Scientist: The site's most distinctive residue is the methionine that starts the target's chain, on a loop beside a face of strands. The target is a bacterial cytoplasmic protein: MVIGACKIVLRIPDSQSLKSKRYIVRKIKDRVRHRFNVSISEVDDQDLWQVTSIGFATVSNDRKIVQSTLDQVVNMVEDMGVGELLDYTIEIL

The starting minibinder is: DLSSEEIAFKFLRKLQKYADKGDVEGALKFKDDFLDKYFKDSDDDDVFLFVLRTFRQYLKAAQ

Colleague: Its first and third helices lie against that face. All structures and binding effects here come from computation, and none is measured. Each mutant is compared with the template, the best design so far.

Scientist: What do F50->Q and Y58->E do in the binder?

Colleague: They are predicted to be deleterious. Binder F50 rests on target S39, I40, S41, F56 and A57, and binder Y58 on the target's M1. The mutant cannot be placed reliably, perhaps because polar groups replace both rings.

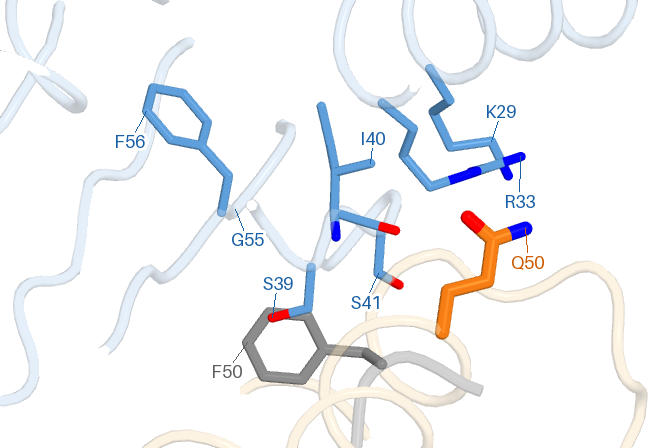
F50->Q overlaid on the template's pose near target S39, S41 and F56, with the old side chain gray, the new orange and the target blue. The close-ups each come from a single predicted structure, whose polar contacts are dashed; the text follows the consensus of the predictions, so the two can differ.

Scientist: And F50->Y alone?

Colleague: Predicted affinity falls sharply. The swap adds only a hydroxyl, yet the pose becomes uncertain. That patch of strands may have no room or hydrogen-bond partner for it.

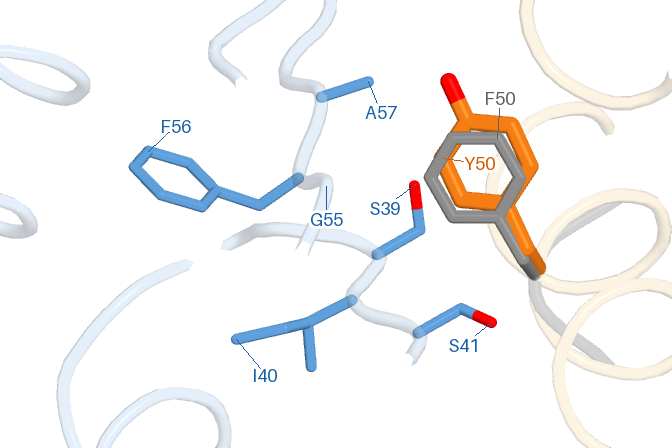
F50->Y overlaid on the template's pose, by target S39, F56 and A57.

Scientist: How about F50->Q with R53->W?

Colleague: That scores below the template. Binder R53 lies against target R33 and S39. Tryptophan removes a positive charge beside R33, but no dependable pose emerges, possibly because the F50 ring is gone.

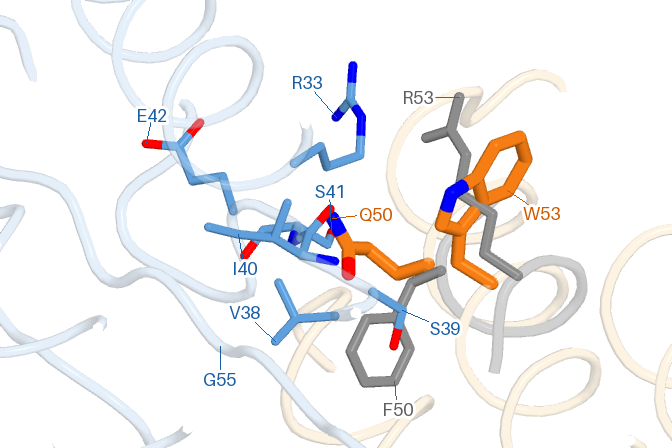
R53->W and F50->Q overlaid on the template's pose, near target R33, S39 and S41.

Scientist: What about D46->H with Y58->F?

Colleague: The modelled interface improves greatly, and this becomes the template. Binder H46 gives up aspartate's salt bridge to target K29 but has a backbone hydrogen bond to S41. Binder F58 still meets the target's M1, a greasy partner that may suit it. These contacts do not explain so large a gain.

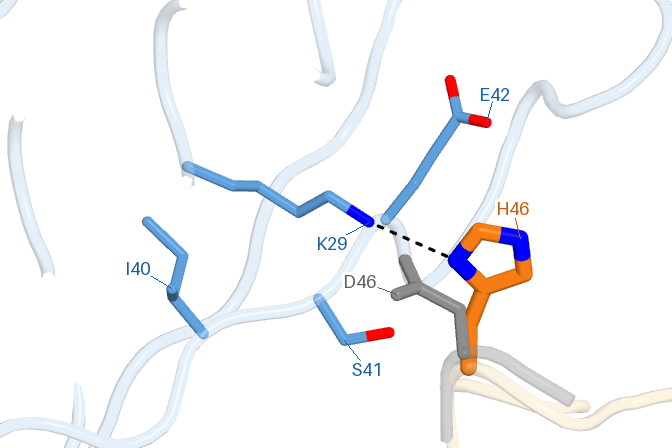
D46->H beside target K29, S41 and E42.

Scientist: And R53->N with A61->V?

Colleague: They are predicted to be beneficial, and both are carried forward. Binder N53 only grazes target S39 and avoids the like charge of R33. Binder V61 loses a backbone hydrogen bond to target N61, but extends its packing from M1 to V59 and S60. Less repulsion or fuller packing could be responsible.

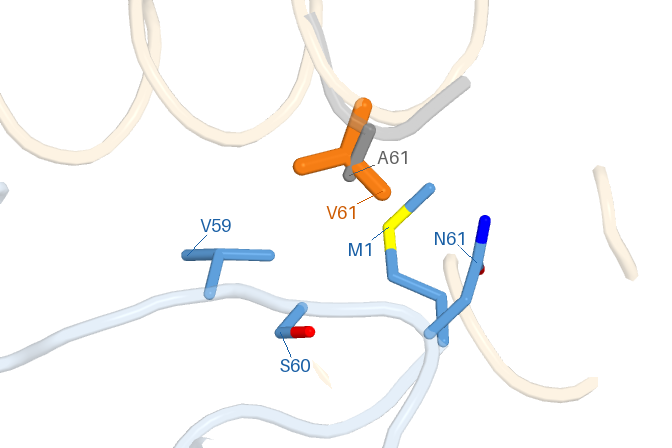
A61->V among target M1, V59, S60 and N61.

Scientist: What happens with A19->F and F58->L?

Colleague: The mutant is predicted to bind much more weakly. Both residues still touch target M1, and L58 also reaches I3 and V59. However, binder L12 leaves target A57, while binder L15 and Q16 lose packing and a hydrogen bond, respectively, with I3. The bulkier F19 may displace the first helix, though neither swap is isolated.

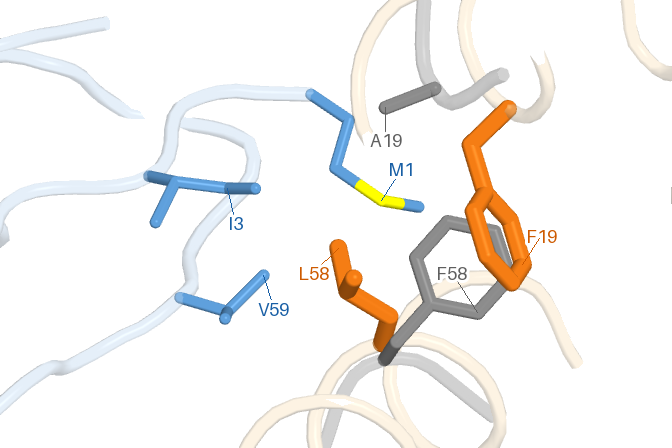
F58->L and A19->F near target M1, I3 and V59.

Scientist: What about the reversal H46->D?

Colleague: Predicted affinity rises, giving a new template. Binder D46 regains its salt bridge to target K29 and hydrogen-bonds to S41 and the E42 backbone, while binder S4 recovers a hydrogen bond to target Q46. A short carboxylate seems to fit here, so the earlier gain probably owed more to Y58->F.

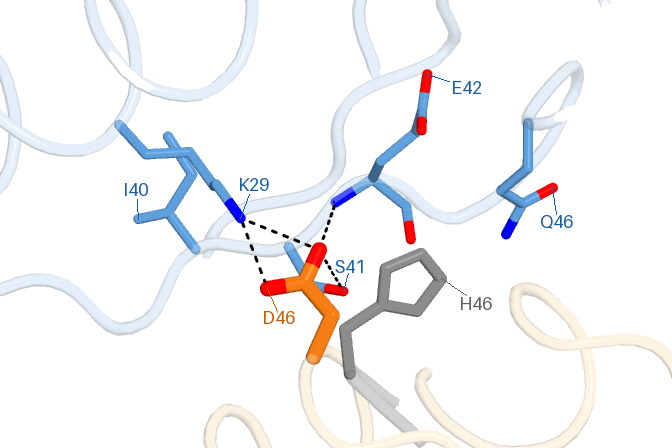
H46->D with target K29, S41, E42 and Q46.

Scientist: And Q16->I with F50->H?

Colleague: They score far below the template. Binder Q16 hydrogen-bonds to the backbone of target M1 and I3, which an isoleucine side chain cannot do, and histidine is smaller and more polar than F50. Either change could explain why no trustworthy pose appears.

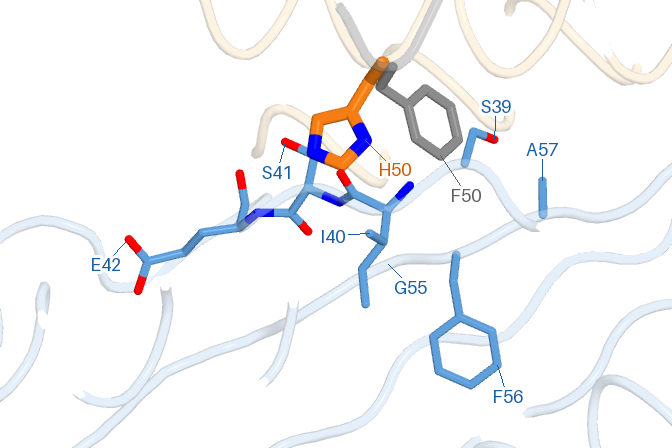
F50->H overlaid on the template's pose, by target S39, S41 and F56.

Scientist: How do E5->D and Q16->D fare?

Colleague: The modelled interface deteriorates. Binder D5 keeps the salt bridge to target K7 and the backbone hydrogen bond with V43, though it no longer packs against K7. Binder D16 touches only target L93, having lost the bonds to the M1 and I3 backbone. Shortening both side chains plausibly costs reach.

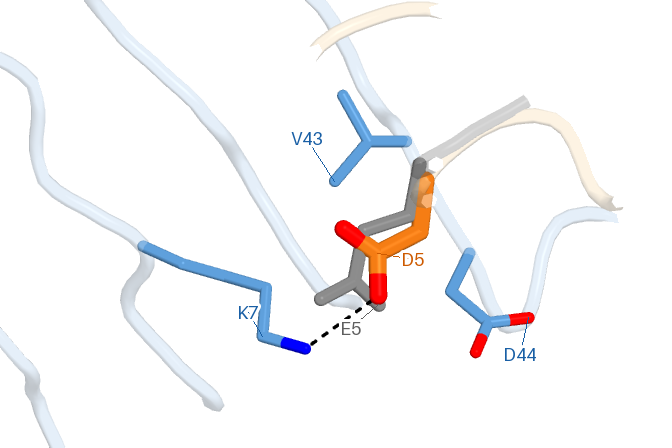
E5->D near target K7, V43 and D44.

Scientist: What does A62->L do?

Colleague: It is predicted to be neutral, so the template stays. The binder's alanine merely brushes target M1, and leucine settles against it. Extra packing at this end of the helix apparently adds little.

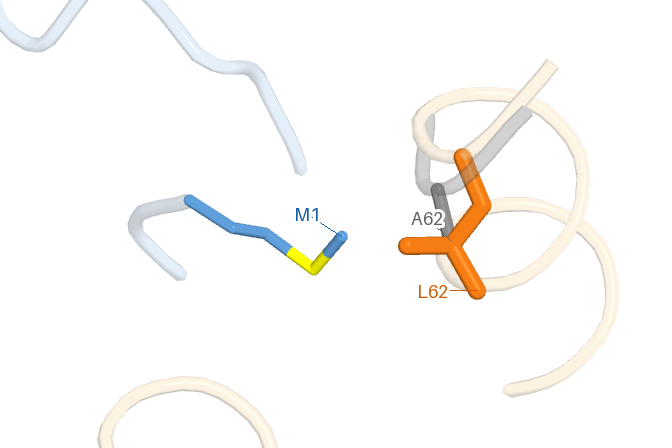
A62->L beside target M1.

Scientist: And R13->M with A62->Q?

Colleague: Predicted affinity falls steeply. Binder R13 forms a salt bridge with target E91 and lies on L93, whereas methionine only skims L93. Binder F9 shifts from target A5 to E91 and L93, and binder Q62 meets M1. Since position 62 tolerates leucine, the lost salt bridge is the likelier cause.

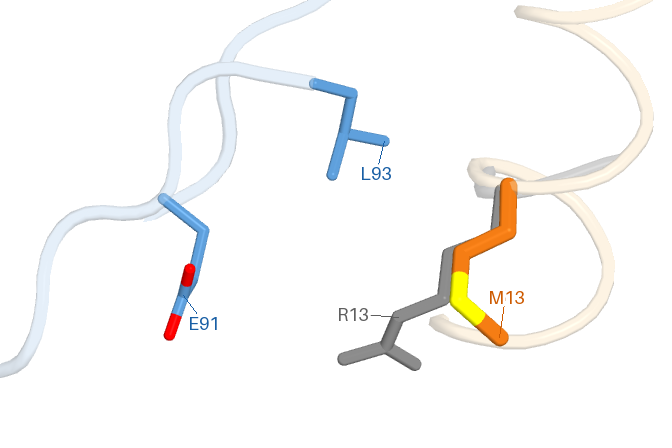
R13->M by target E91 and L93.

Scientist: What about Q16->H with D46->E?

Colleague: The pair is predicted to be strongly deleterious. Binder H16 loses the hydrogen bonds to the backbone of target M1 and I3. Binder E46 keeps the bridge to target K29, but drops the S41 hydrogen bond and brings its negative charge close to E42. Both may contribute.

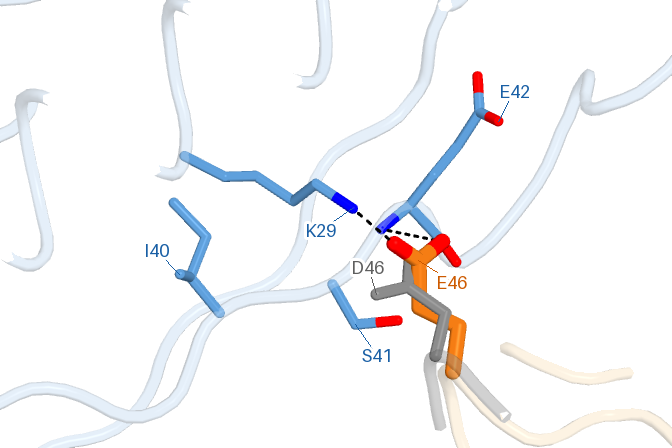
D46->E among target K29, S41 and E42.

Scientist: And F9->M with Q57->R?

Colleague: Predicted affinity is essentially unchanged, and neither is kept. Binder M9 has only light contact with target A5, E91 and L93. Binder R57 trades hydrogen bonds to the backbone of target A57 and V59 for bonds to N37 and the V38 backbone. The new bonds may substitute for the old.

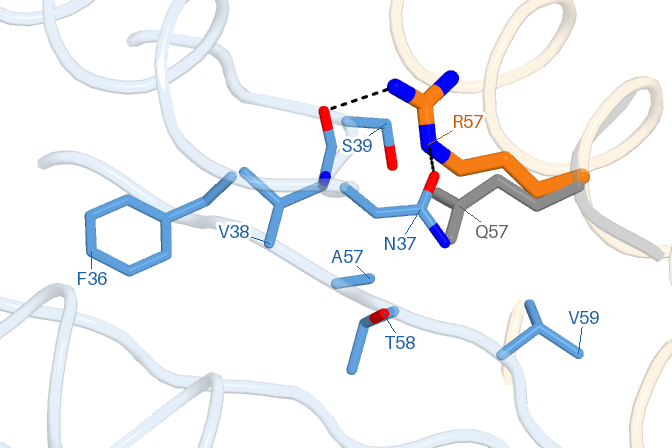
Q57->R near target N37, V38, A57 and V59.

Scientist: How about L12->M with L15->I?

Colleague: That mutant scores far below the template. Binder L12 sits on target A57 and binder L15 on target I3. Both replacements are hydrophobic, yet the binder's placement becomes unreliable, suggesting that shape matters at one or both positions.

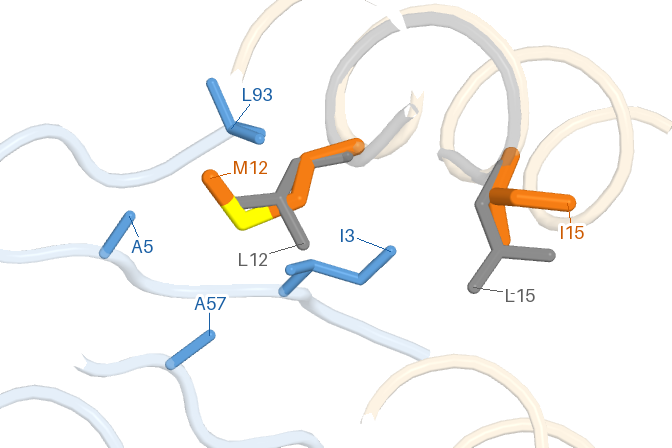
L12->M and L15->I near target I3, A5 and A57.

Scientist: What do K14->I and F58->Y do?

Colleague: They are predicted to be neutral, leaving the template in place. Binder position 14 has no lasting target contact either way, and Y58 touches target M1 as phenylalanine does. Either ring seems acceptable in this setting, which leaves the large gain from D46->H with Y58->F unexplained.

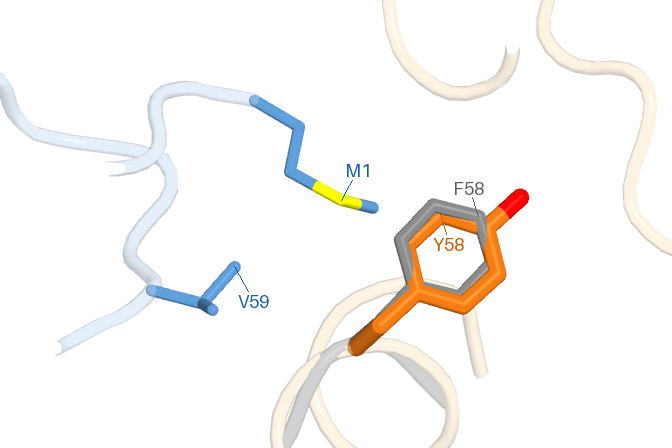
F58->Y by target M1 and V59.

Scientist: And L12->K?

Colleague: The mutant is predicted to bind far more weakly. No convincing pose is found. Lysine puts a charge where leucine covers the target's nonpolar A57, and burying it would probably be costly.

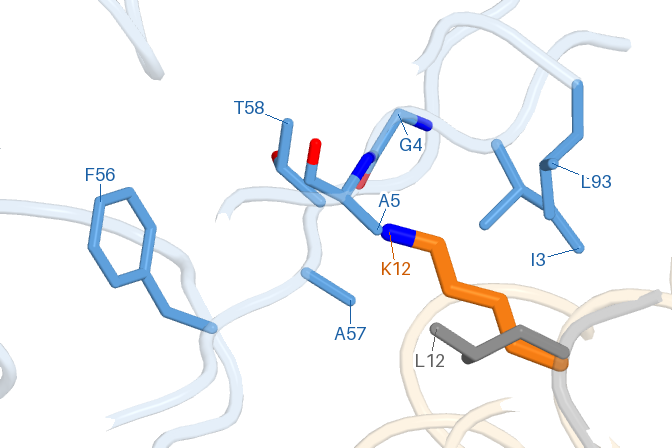
L12->K overlaid on the template's pose, near target I3, A5 and A57.

Scientist: What about R13->K with D46->H?

Colleague: The modelled interface deteriorates. Binder K13 stays on target L93 but, despite its charge, misses the salt bridge to E91, perhaps for lack of reach. Binder H46 again forfeits the bridge to target K29, and binder S4 loses its hydrogen bond to target Q46.

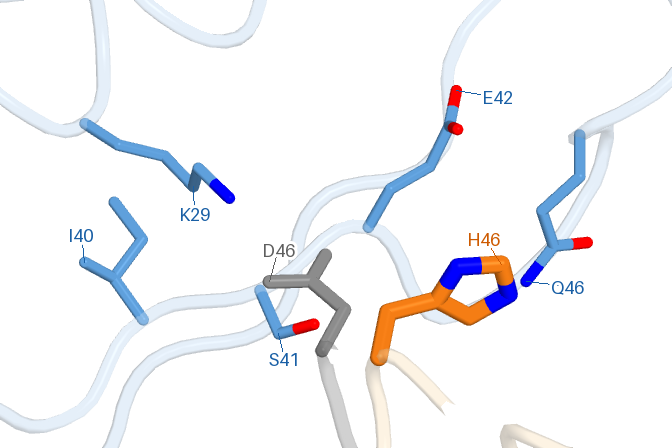
D46->H with target K29, S41, E42 and Q46.

Scientist: Which design comes out best overall?

Colleague: The one carrying R53->N, Y58->F and A61->V, with D46 restored. It scores far above the start and has a confidently predicted interface: DLSSEEIAFKFLRKLQKYADKGDVEGALKFKDDFLDKYFKDSDDDDVFLFVLNTFRQFLKVAQ

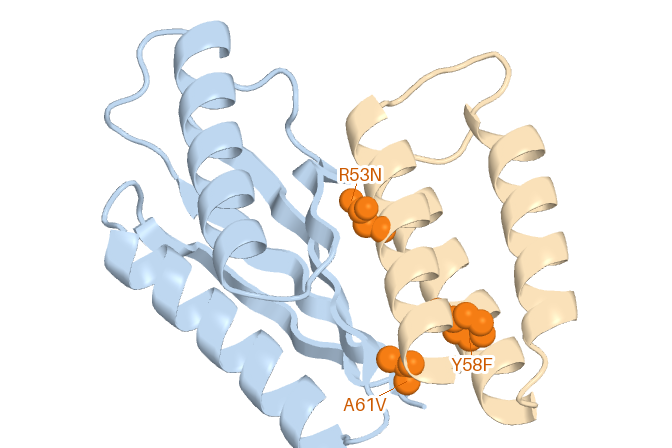
The final complex, with the target pale blue, the binder pale orange and side chains that differ from the start as orange spheres.

Scientist: So what does this target want from a binder?

Colleague: The predictions favor a hydrophobic core, with binder F50 on the strands around target F56 and binder L12 on target A57. Single swaps to tyrosine at 50 and lysine at 12 are both heavily penalized. Around that core, they favor binder D46 facing target K29 and S41.

The remaining preferences rest on paired swaps and are less certain. They are binder R13 reaching target E91, binder L15 and Q16 against target I3, and an uncharged binder residue at 53 near target R33. Beside the target's M1, the predictions lean toward a ring at binder 58, valine at 61 and a small residue at 19. Binder positions 9, 14, 57 and 62 show some tolerance. Avoid adding polar groups to the core, or assuming that a similar side chain will preserve a salt bridge or hydrogen bond.